Interviewer: What is the starting design, and how does it sit on its target?

Designer: It is an 86-residue helical minibinder against a pentapeptide repeat-containing protein from Sphaerotilaceae. Every structure and effect here is a prediction, with no binding measurements behind it.

Interviewer: The target sequence is MAALHESIDFAGKSELPRGWEEDVFRYCTFSGIELEGKAFEGILNACTVSDSSWYWGLFNLTRFIEVEFRNCVFCGSAFAGCIFAKCSFYGCRFLKHNLNADCSFSDCLWYDCEQEGCEGMPRQFASEIKAHKR

The starting binder is MSWRERRRRRLIKYQLAEVRKLLEDPGAGGAKRHAATVIKAFKRSVEDEEVKERLQDLLDKVDSVDLEGFKAILEELAEIMEEQLA

Predicted structure:
């Protein structure tokens, strides 16, 4: 059962609500969220995610609408069937994990997204996104 | 087929792809944690209580098995997923 969370600031994974993996977050901020082996299949709307990392993150059918990702690290994380609408990625890094697997983006839809200063971008991510400093 | 069932099937297909990646290198660090994540996510898409129980049994064992046992868990997980997609 998905819950809606509005206008909450989460500073660290211990502040995430029980069952957050399917929930809807609107006007929320997430800072310093460090996760290993977690899935998020819910919705972020008008959120900011900063200084956070996902080791083996799993994002299947996740929807990101008006989300700013700042200084985040995605290590060996998979995004499949996601929607990215009006999202911004600033200073994010995409790294391999121990299985030598790159981050992947498959069957994703992209609308009016941008990035600046990102490193290690997978091919689909790079081709679908416009940089601020083209 | 309903929109809900189409979404469920798409979700399972992506989860199965993750299991197949794990089968390519099951001895890598973090592989068991990733498998546990996939099992938990897949259980949310399953309504059949007997299947949920099978998945819980796999989840309960995943951290304690040796490499051959882990491969067997991944193979059974894939079989269950394929049955759901049949």
């Amino acid at each position: 059962m998905a819950a809606l969370h509005e206008s909450i600031d989460f500073a660290g994974k211990s502040e995430l609500p029980r069952g957050w993996e399917e929930d809807v977050f609107r006007y929320c901020t997430f800072s310093g969220i460090e996760l290993e082996g977690k899935a998020f299949e819910g919705i972020l709307n008008a959120c900011t995610v900063s200084d956070s990392s996902w080791y083996w993150g799993l994002f299947n059918l996740t929807r990101f609408i008006e989300v700013e990702f700042r200084n985040c690290v995605f290590c060996g994380s998979a995004f499949a069937g996601c929607i990215f609408a009006k999202c911004s990625f600033y200073g994010c890094r995409f790294l391999k994990h121990n299985l030598n697997a790159d981050c992947s983006f498959s069957d994703c839809l992209w609308y009016d997204c941008e990035q600046e200063g990102c490193e290690g971008m997978p091919r689909q991510f790079a081709s679908e996104i416009k940089a601020h400093k083209r | 087929m309903s929109w809900r069932e189409r979404r469920r099937r798409r979700l399972i297909k992506y989860q199965l792809a993750e299991v197949r990646k794990l089968l390519e290198d099951p001895g890598a660090g973090g592989a068991k944690r990733h498998a546990a994540t996939v099992i938990k996510a897949f259980k949310r898409s399953v309504e059949d209580e007997e299947v949920k129980e099978r998945l819980q049994d796999l989840l309960d064992k995943v951290d304690s098995v040796d490499l051959e046992g882990f491969k067997a868990i991944l193979e059974e997980l894939a079989e269950i997923m394929e049955e759901q997609l049949a």

Which residues meet?

Designer: The binder's first two helices lie across the target's strands and loops. On helix 1, Arg7, Leu11 and Tyr14 surround target Leu61, while Glu18 rests against target Leu58. On helix 2, His34 meets target Trp56 and Thr37 hydrogen-bonds to the backbone of target Gly37. Binder Arg33 forms a salt bridge with target Glu36, and Arg44 with target Glu22 and Glu41.

Interviewer: The first round is L11A. What happens?

Designer: The predicted effect is neutral, so the start remains the incumbent. Leucine lies against target Asn60 and Leu61, which alanine only grazes, while binder Arg7 gains a hydrogen bond to the Leu61 backbone. The leucine's greasy bulk appears dispensable.

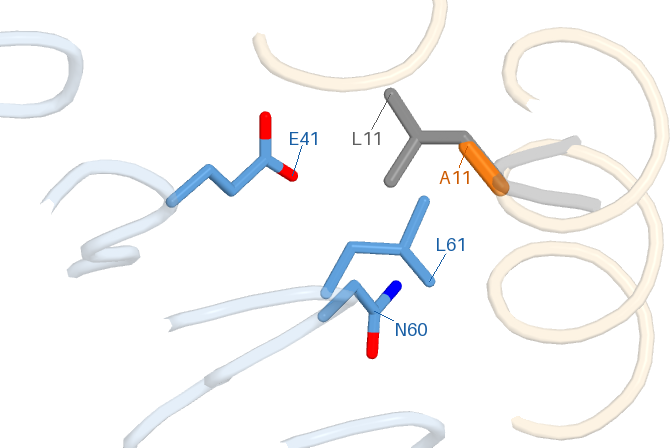
L11A beside target Glu41, Asn60 and Leu61, with the old side chain gray, the new one orange and target residues blue. The close-ups each come from a single predicted structure, whose polar contacts are dashed; the text follows the consensus of the predictions, so the two can differ.

Interviewer: What about Y14T with H34G?

Designer: The pair underperforms badly in silico. Tyr14 covers target Leu61, Ala80 and Gly81 and hydrogen-bonds to Asp107, and His34 leans on target Trp56. With both rings gone, the binder has no reliable placement. Glycine may also loosen helix 2, but the mutations can't be judged separately.

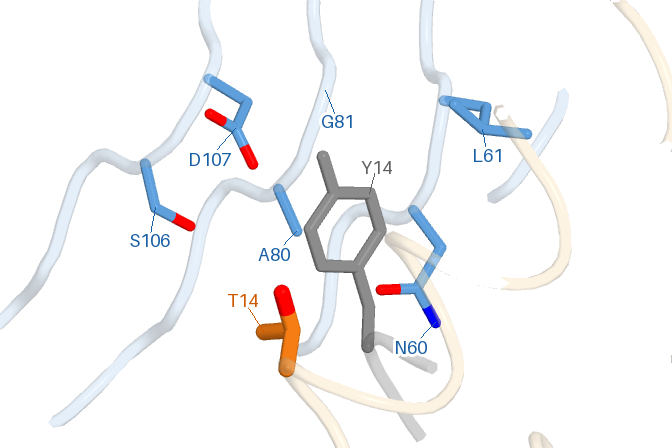
Y14T with target Leu61, Ala80, Gly81 and Asp107.

Interviewer: And L11K?

Designer: It outperforms the start in silico and becomes the incumbent. Lysine's hydrocarbon stem keeps contact with target Leu61, while its charged tip forms a salt bridge with target Glu41. Binder Arg7 also gains hydrogen bonds to the backbone of both. Leucine and alanine fare alike here, so charge is the likely advantage.

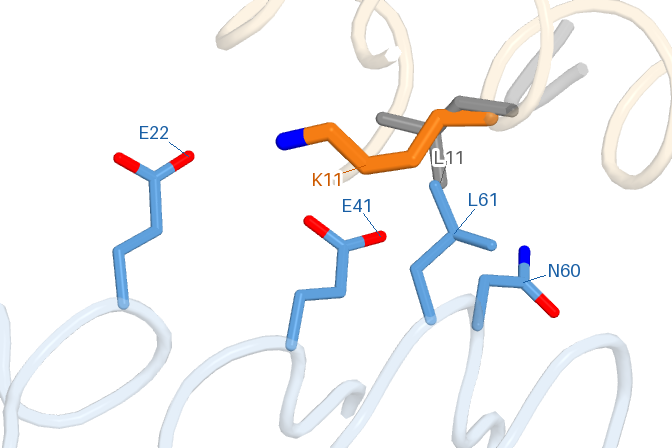
L11K with target Glu22, Glu41, Asn60 and Leu61.

Interviewer: How do R10I and K21P fare?

Designer: Their predicted effect is negative. On helix 1, Arg10 rests on target Leu61 and Lys21 brushes target Ser104, and neither replacement keeps a lasting contact. Isoleucine may be too short, and proline tends to disrupt helices, so either could be responsible.

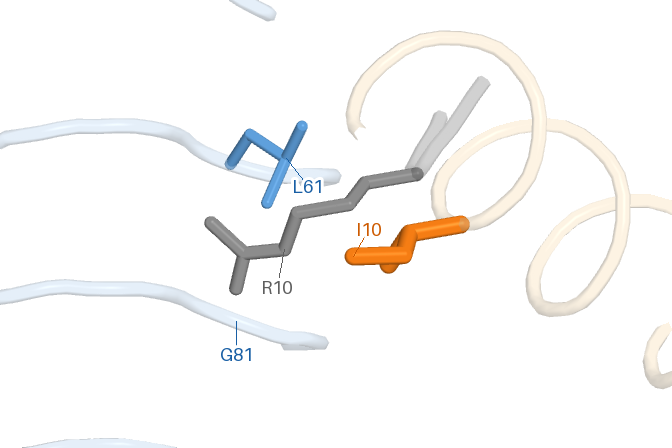
R10I near target Leu61 and Gly81.

Interviewer: Next come Q15N and E18I, both on helix 1.

Designer: Together they underperform in silico. Asn15 makes a hydrogen bond to target Asn60, which glutamine only skims, but Ile18 has less contact with target Leu58 than glutamate does. A hydrophobic residue near a leucine doesn't guarantee a closer fit.

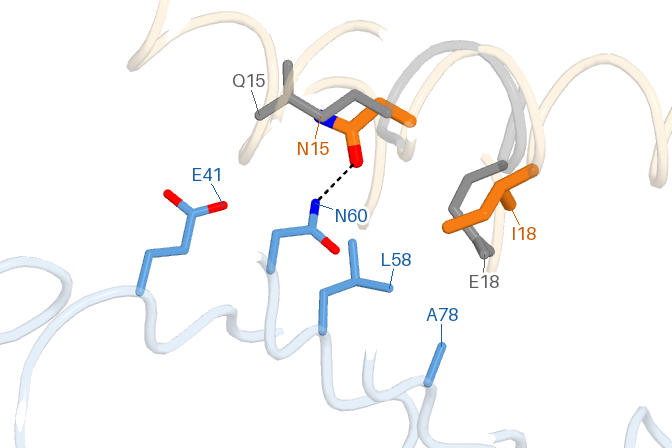
Q15N and E18I with target Glu41, Leu58, Asn60 and Ala78.

Interviewer: What do R7K and A28Y do?

Designer: The predicted effect is negative, and the L11K design stays. Arginine's branched tip hydrogen-bonds to the backbone of target Glu41 and Leu61. Lysine keeps the charge but loses those bonds. In the binder's loop, Tyr28 makes less contact with target Leu99 than alanine does. Either loss could matter.

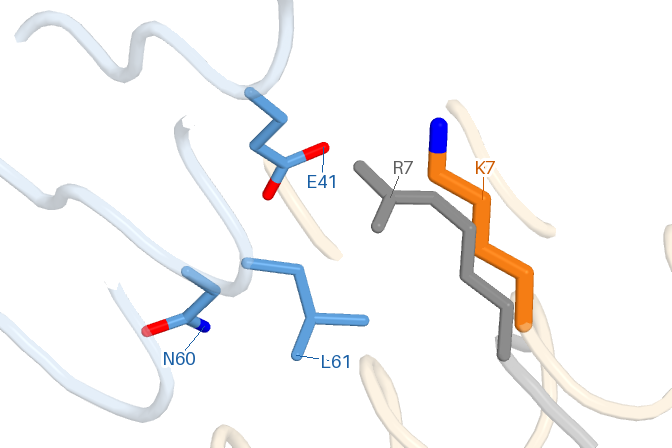
R7K with target Glu41, Asn60 and Leu61.

Interviewer: Now Y14N, A36R and T37A together?

Designer: This trio outperforms the incumbent in silico, and all three carry forward. Asn14 gives up tyrosine's bond to target Asp107, but stays against Ala80 and hydrogen-bonds to Asn60. Binder Lys11 now bonds to Asn60 too, through the backbone. On helix 2, Ala37 loses threonine's hydrogen bond yet remains against target Gly37 and Lys38, and Arg36 just brushes that glycine. Smaller side chains may let the helices settle differently, though no single mutation can take the credit.

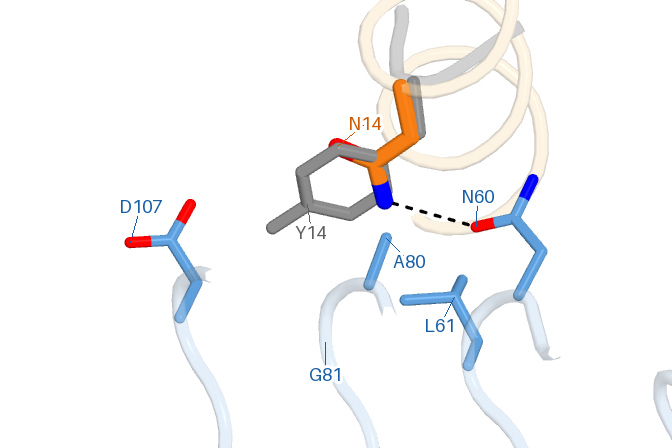
Y14N with target Asn60, Leu61, Ala80 and Asp107.

Interviewer: What follows from E18T with D25L?

Designer: A strongly negative predicted effect. Leu25, in the binder's loop, settles against target Trp56 and Leu99, whereas aspartate only skims Leu99 and Asn100. Thr18, like glutamate, hardly reaches target Leu58. Elsewhere, binder Lys21 loses a hydrogen bond to target Ser104, and Arg33 loses contact with target Trp56. The added hydrophobic contact evidently doesn't compensate.

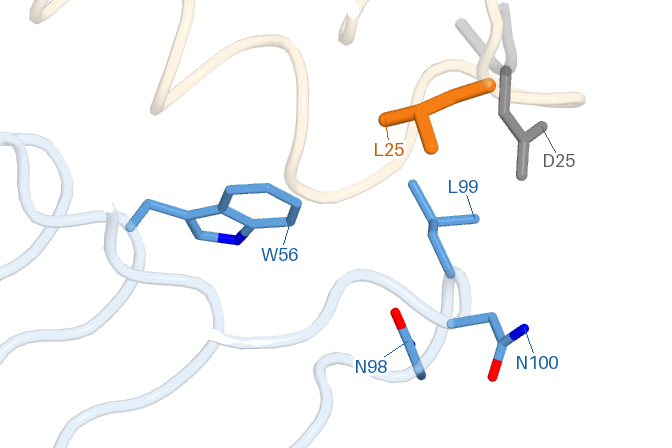
D25L with target Trp56, Asn98, Leu99 and Asn100.

Interviewer: And two serines, A28S and A41S?

Designer: They outperform in silico, giving a new incumbent. Binder Ser41, on helix 2, hydrogen-bonds to target Glu41, which alanine only grazes. Ser28 has no stable contact at this stage. Target Glu22 also switches its salt bridge from binder Arg44 to Lys11. The new hydroxyl bond is a plausible cause, though it isn't isolated.

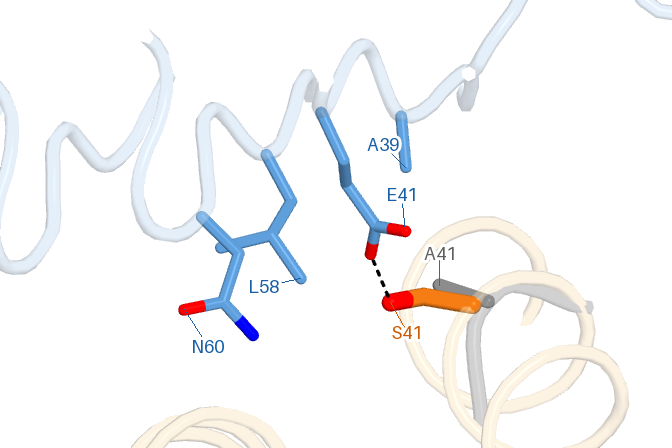
A41S with target Ala39, Glu41, Leu58 and Asn60.

Interviewer: What about D25L by itself?

Designer: The predicted effect is neutral, and it isn't kept. Leucine reaches target Asn100 where aspartate has no lasting contact, with no evident benefit. This casts suspicion on E18T in the earlier pair, although the incumbent has changed since.

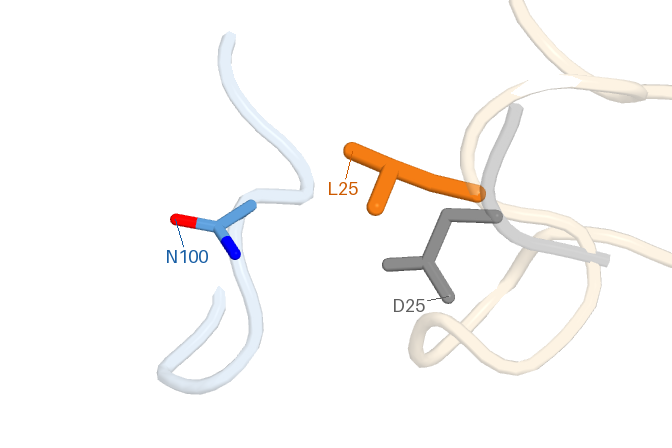
D25L beside target Asn100.

Interviewer: How does E18Q with R33E turn out?

Designer: It underperforms by a wide margin in silico. Gln18 lies closer against target Leu58, but binder Glu33 replaces a salt bridge to target Glu36 with two negative charges side by side. Binder Lys11 also loses contact with target Leu61, and His34 its bond to the target's Trp56 backbone. Repulsion is the natural suspect, though E18Q may contribute.

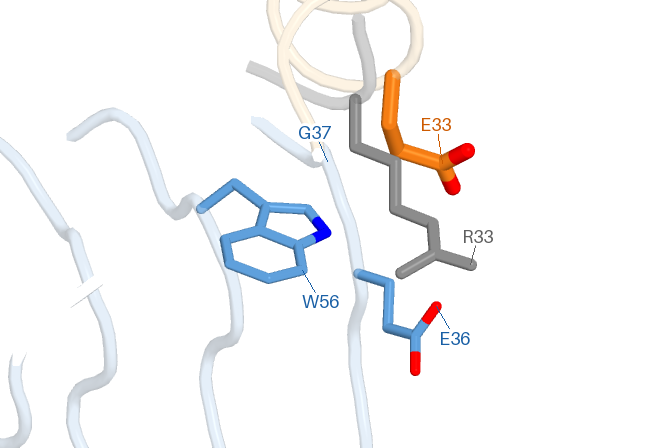
R33E with target Glu36, Gly37 and Trp56.

Interviewer: And the single mutation R10F?

Designer: Here the predicted effect is large and negative. Phenylalanine makes only glancing contact with target Leu61, and binder Arg7 loses its bond to that residue's backbone. Isoleucine also loses contact here, which suggests that arginine's long, flexible chain fits better. The positive charge may matter as well.

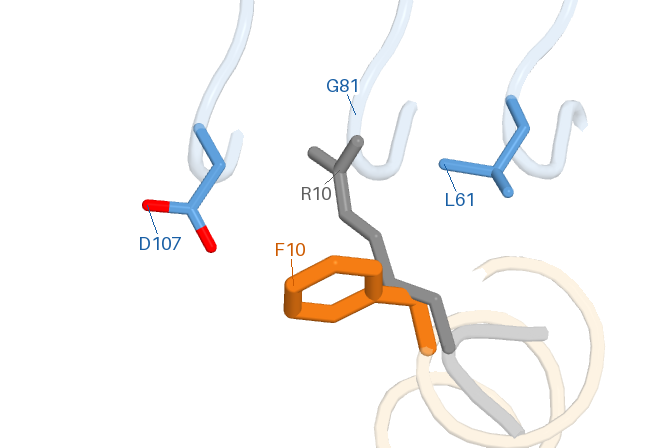
R10F with target Leu61, Gly81 and Asp107.

Interviewer: What comes of R36E and R54K?

Designer: The pair outperforms in silico and is carried forward. Binder residue 36 only brushes target Gly37 with either charge, and residue 54, on helix 3, has no steady contact. Binder Ala37 gains contact with target Gly57, but the contacts don't really explain the result.

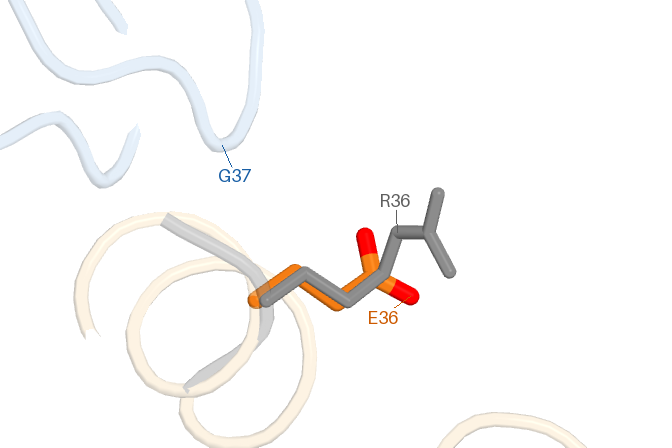
R36E beside target Gly37.

Interviewer: Then Q15A with I80L?

Designer: Their predicted effect is positive, and both join the incumbent. Ala15 merely skims target Asn60, and binder residue 80, on helix 4, stays clear of the target. The gains come elsewhere: binder Ser41 hydrogen-bonds to target Asn60, Arg7 to the target's Glu41 backbone, and Lys40 to its Gly37 backbone. Removing glutamine may leave room for this, though I80L could act through the fold.

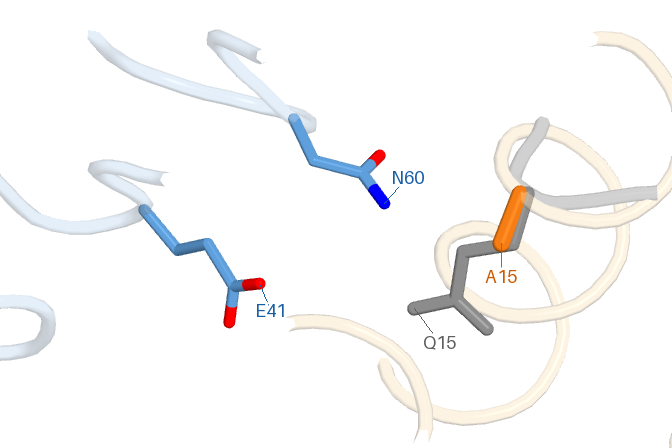
Q15A with target Glu41 and Asn60.

Interviewer: What about N14S and S41Q?

Designer: They underperform severely in silico. Ser14 keeps the bond to target Asn60 but loses contact with Ala80. Binder Gln41 keeps serine's bonds to target Glu41 and Asn60, and adds contact with Ala39 and Leu58. The contacts don't account for so large a drop, though glutamine may crowd a space that suits serine.

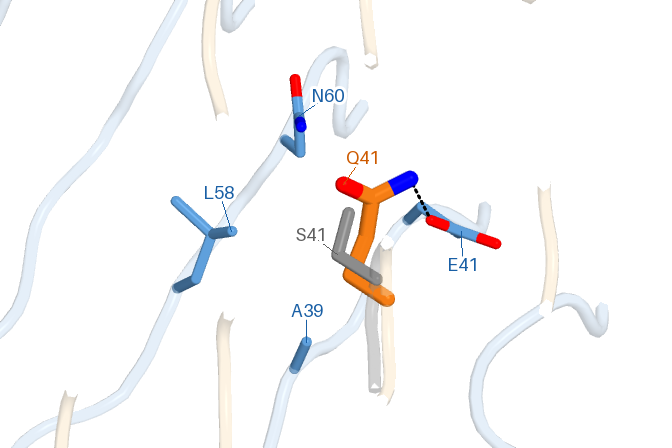
S41Q with target Ala39, Glu41, Leu58 and Asn60.

Interviewer: And A15E with R44N?

Designer: The predicted effect is negative. Glu15 hydrogen-bonds to target Asn60, but brings negative charge toward an acidic patch. Asn44 trades arginine's salt bridge with target Glu41 for a hydrogen bond, and no longer reaches target Glu21 or the Ala39 backbone. Binder Arg7 also loses its bond to target Leu61. Both mutations plausibly worsen the charge match.

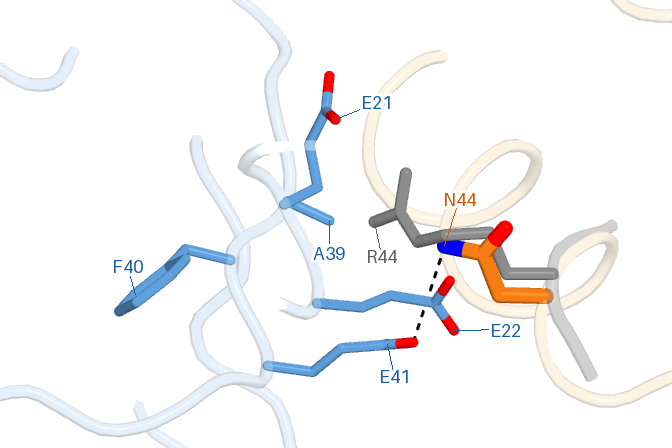
R44N with target Glu21, Glu22, Ala39 and Glu41.

Interviewer: How do H34F and K40G compare?

Designer: They draw level in silico, so the incumbent stays. Phe34 exchanges histidine's bonds to the backbone of target Trp56 and Gly57 for broad contact with those residues, Leu58 and Ala78. Gly40 loses lysine's bond to target Gly37, but also removes a positive charge near target Lys38. Gains and losses may cancel.

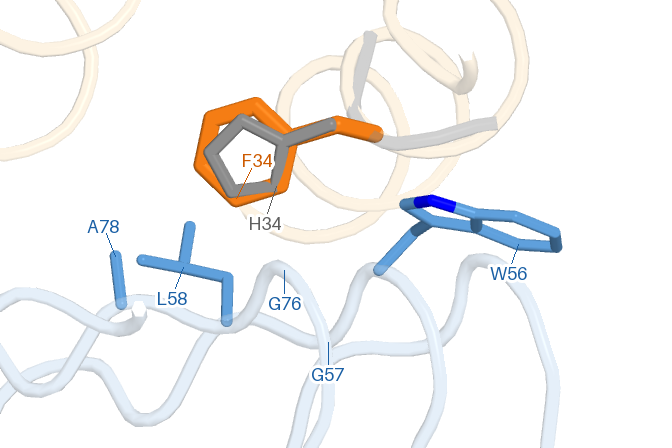
H34F with target Trp56, Gly57, Leu58 and Ala78.

Interviewer: And K40G with E36R?

Designer: Again the predicted effect is neutral, and neither is kept. Binder residue 36 still only grazes target Gly37, Gly40 again loses contact, and Arg44 gains some with target Glu41. Lys40 looks dispensable, and the charge at binder position 36 has no clear role.

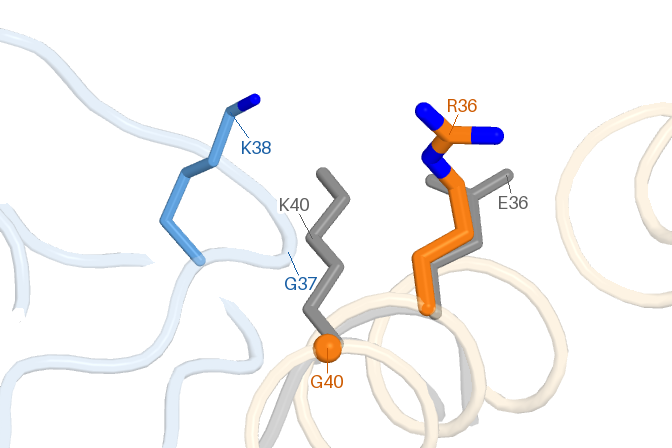
K40G and E36R with target Gly37 and Lys38.

Interviewer: Which design is best overall?

Designer: The incumbent from the Q15A and I80L round. It far outperforms the start in silico, with a confidently modelled interface, and carries L11K, Y14N, Q15A, A28S, A36E, T37A, A41S, R54K and I80L.

Its sequence is MSWRERRRRRKIKNALAEVRKLLEDPGSGGAKRHAEAVIKSFKRSVEDEEVKEKLQDLLDKVDSVDLEGFKAILEELAELMEEQLA

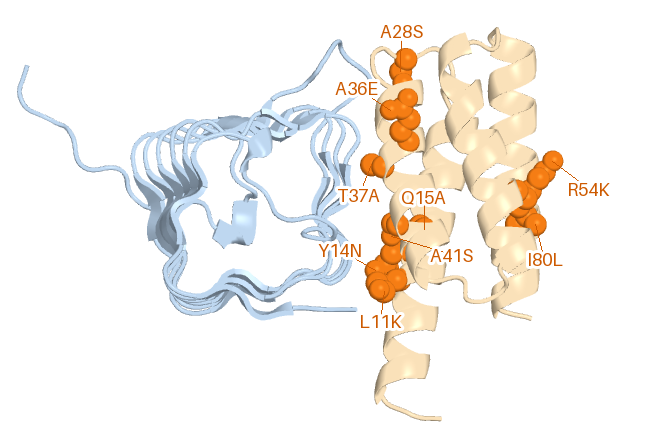
The final complex, with the target pale blue, the binder pale orange and side chains that differ from the start as orange spheres.

Interviewer: So what does this target want from a binder?

Designer: The predictions favor long, positively charged side chains around target Glu22, Glu41 and Leu61. Binder Lys11 and Arg44 supply salt bridges, Arg7 bonds to the target backbone, and Arg10 lies against Leu61. Positions 10 and 11 have the firmest evidence, because they are changed alone.

Around target Asn60, the predictions favor compact hydrogen-bonding residues, binder Asn14 and Ser41, with alanine at position 15. Alanine also suits binder position 37, against target Gly37 and Gly57. By target Trp56, they support Arg33 and a ring at position 34, either histidine or possibly phenylalanine.

They disfavor phenylalanine at binder position 10 and, less certainly, an acid at 33, shorter side chains at 7 or 44, a longer one at 41, and proline in helix 1. Every round that replaces binder Glu18 underperforms, though always with another mutation present. Extra hydrophobic contact from the binder's loop brings no predicted gain.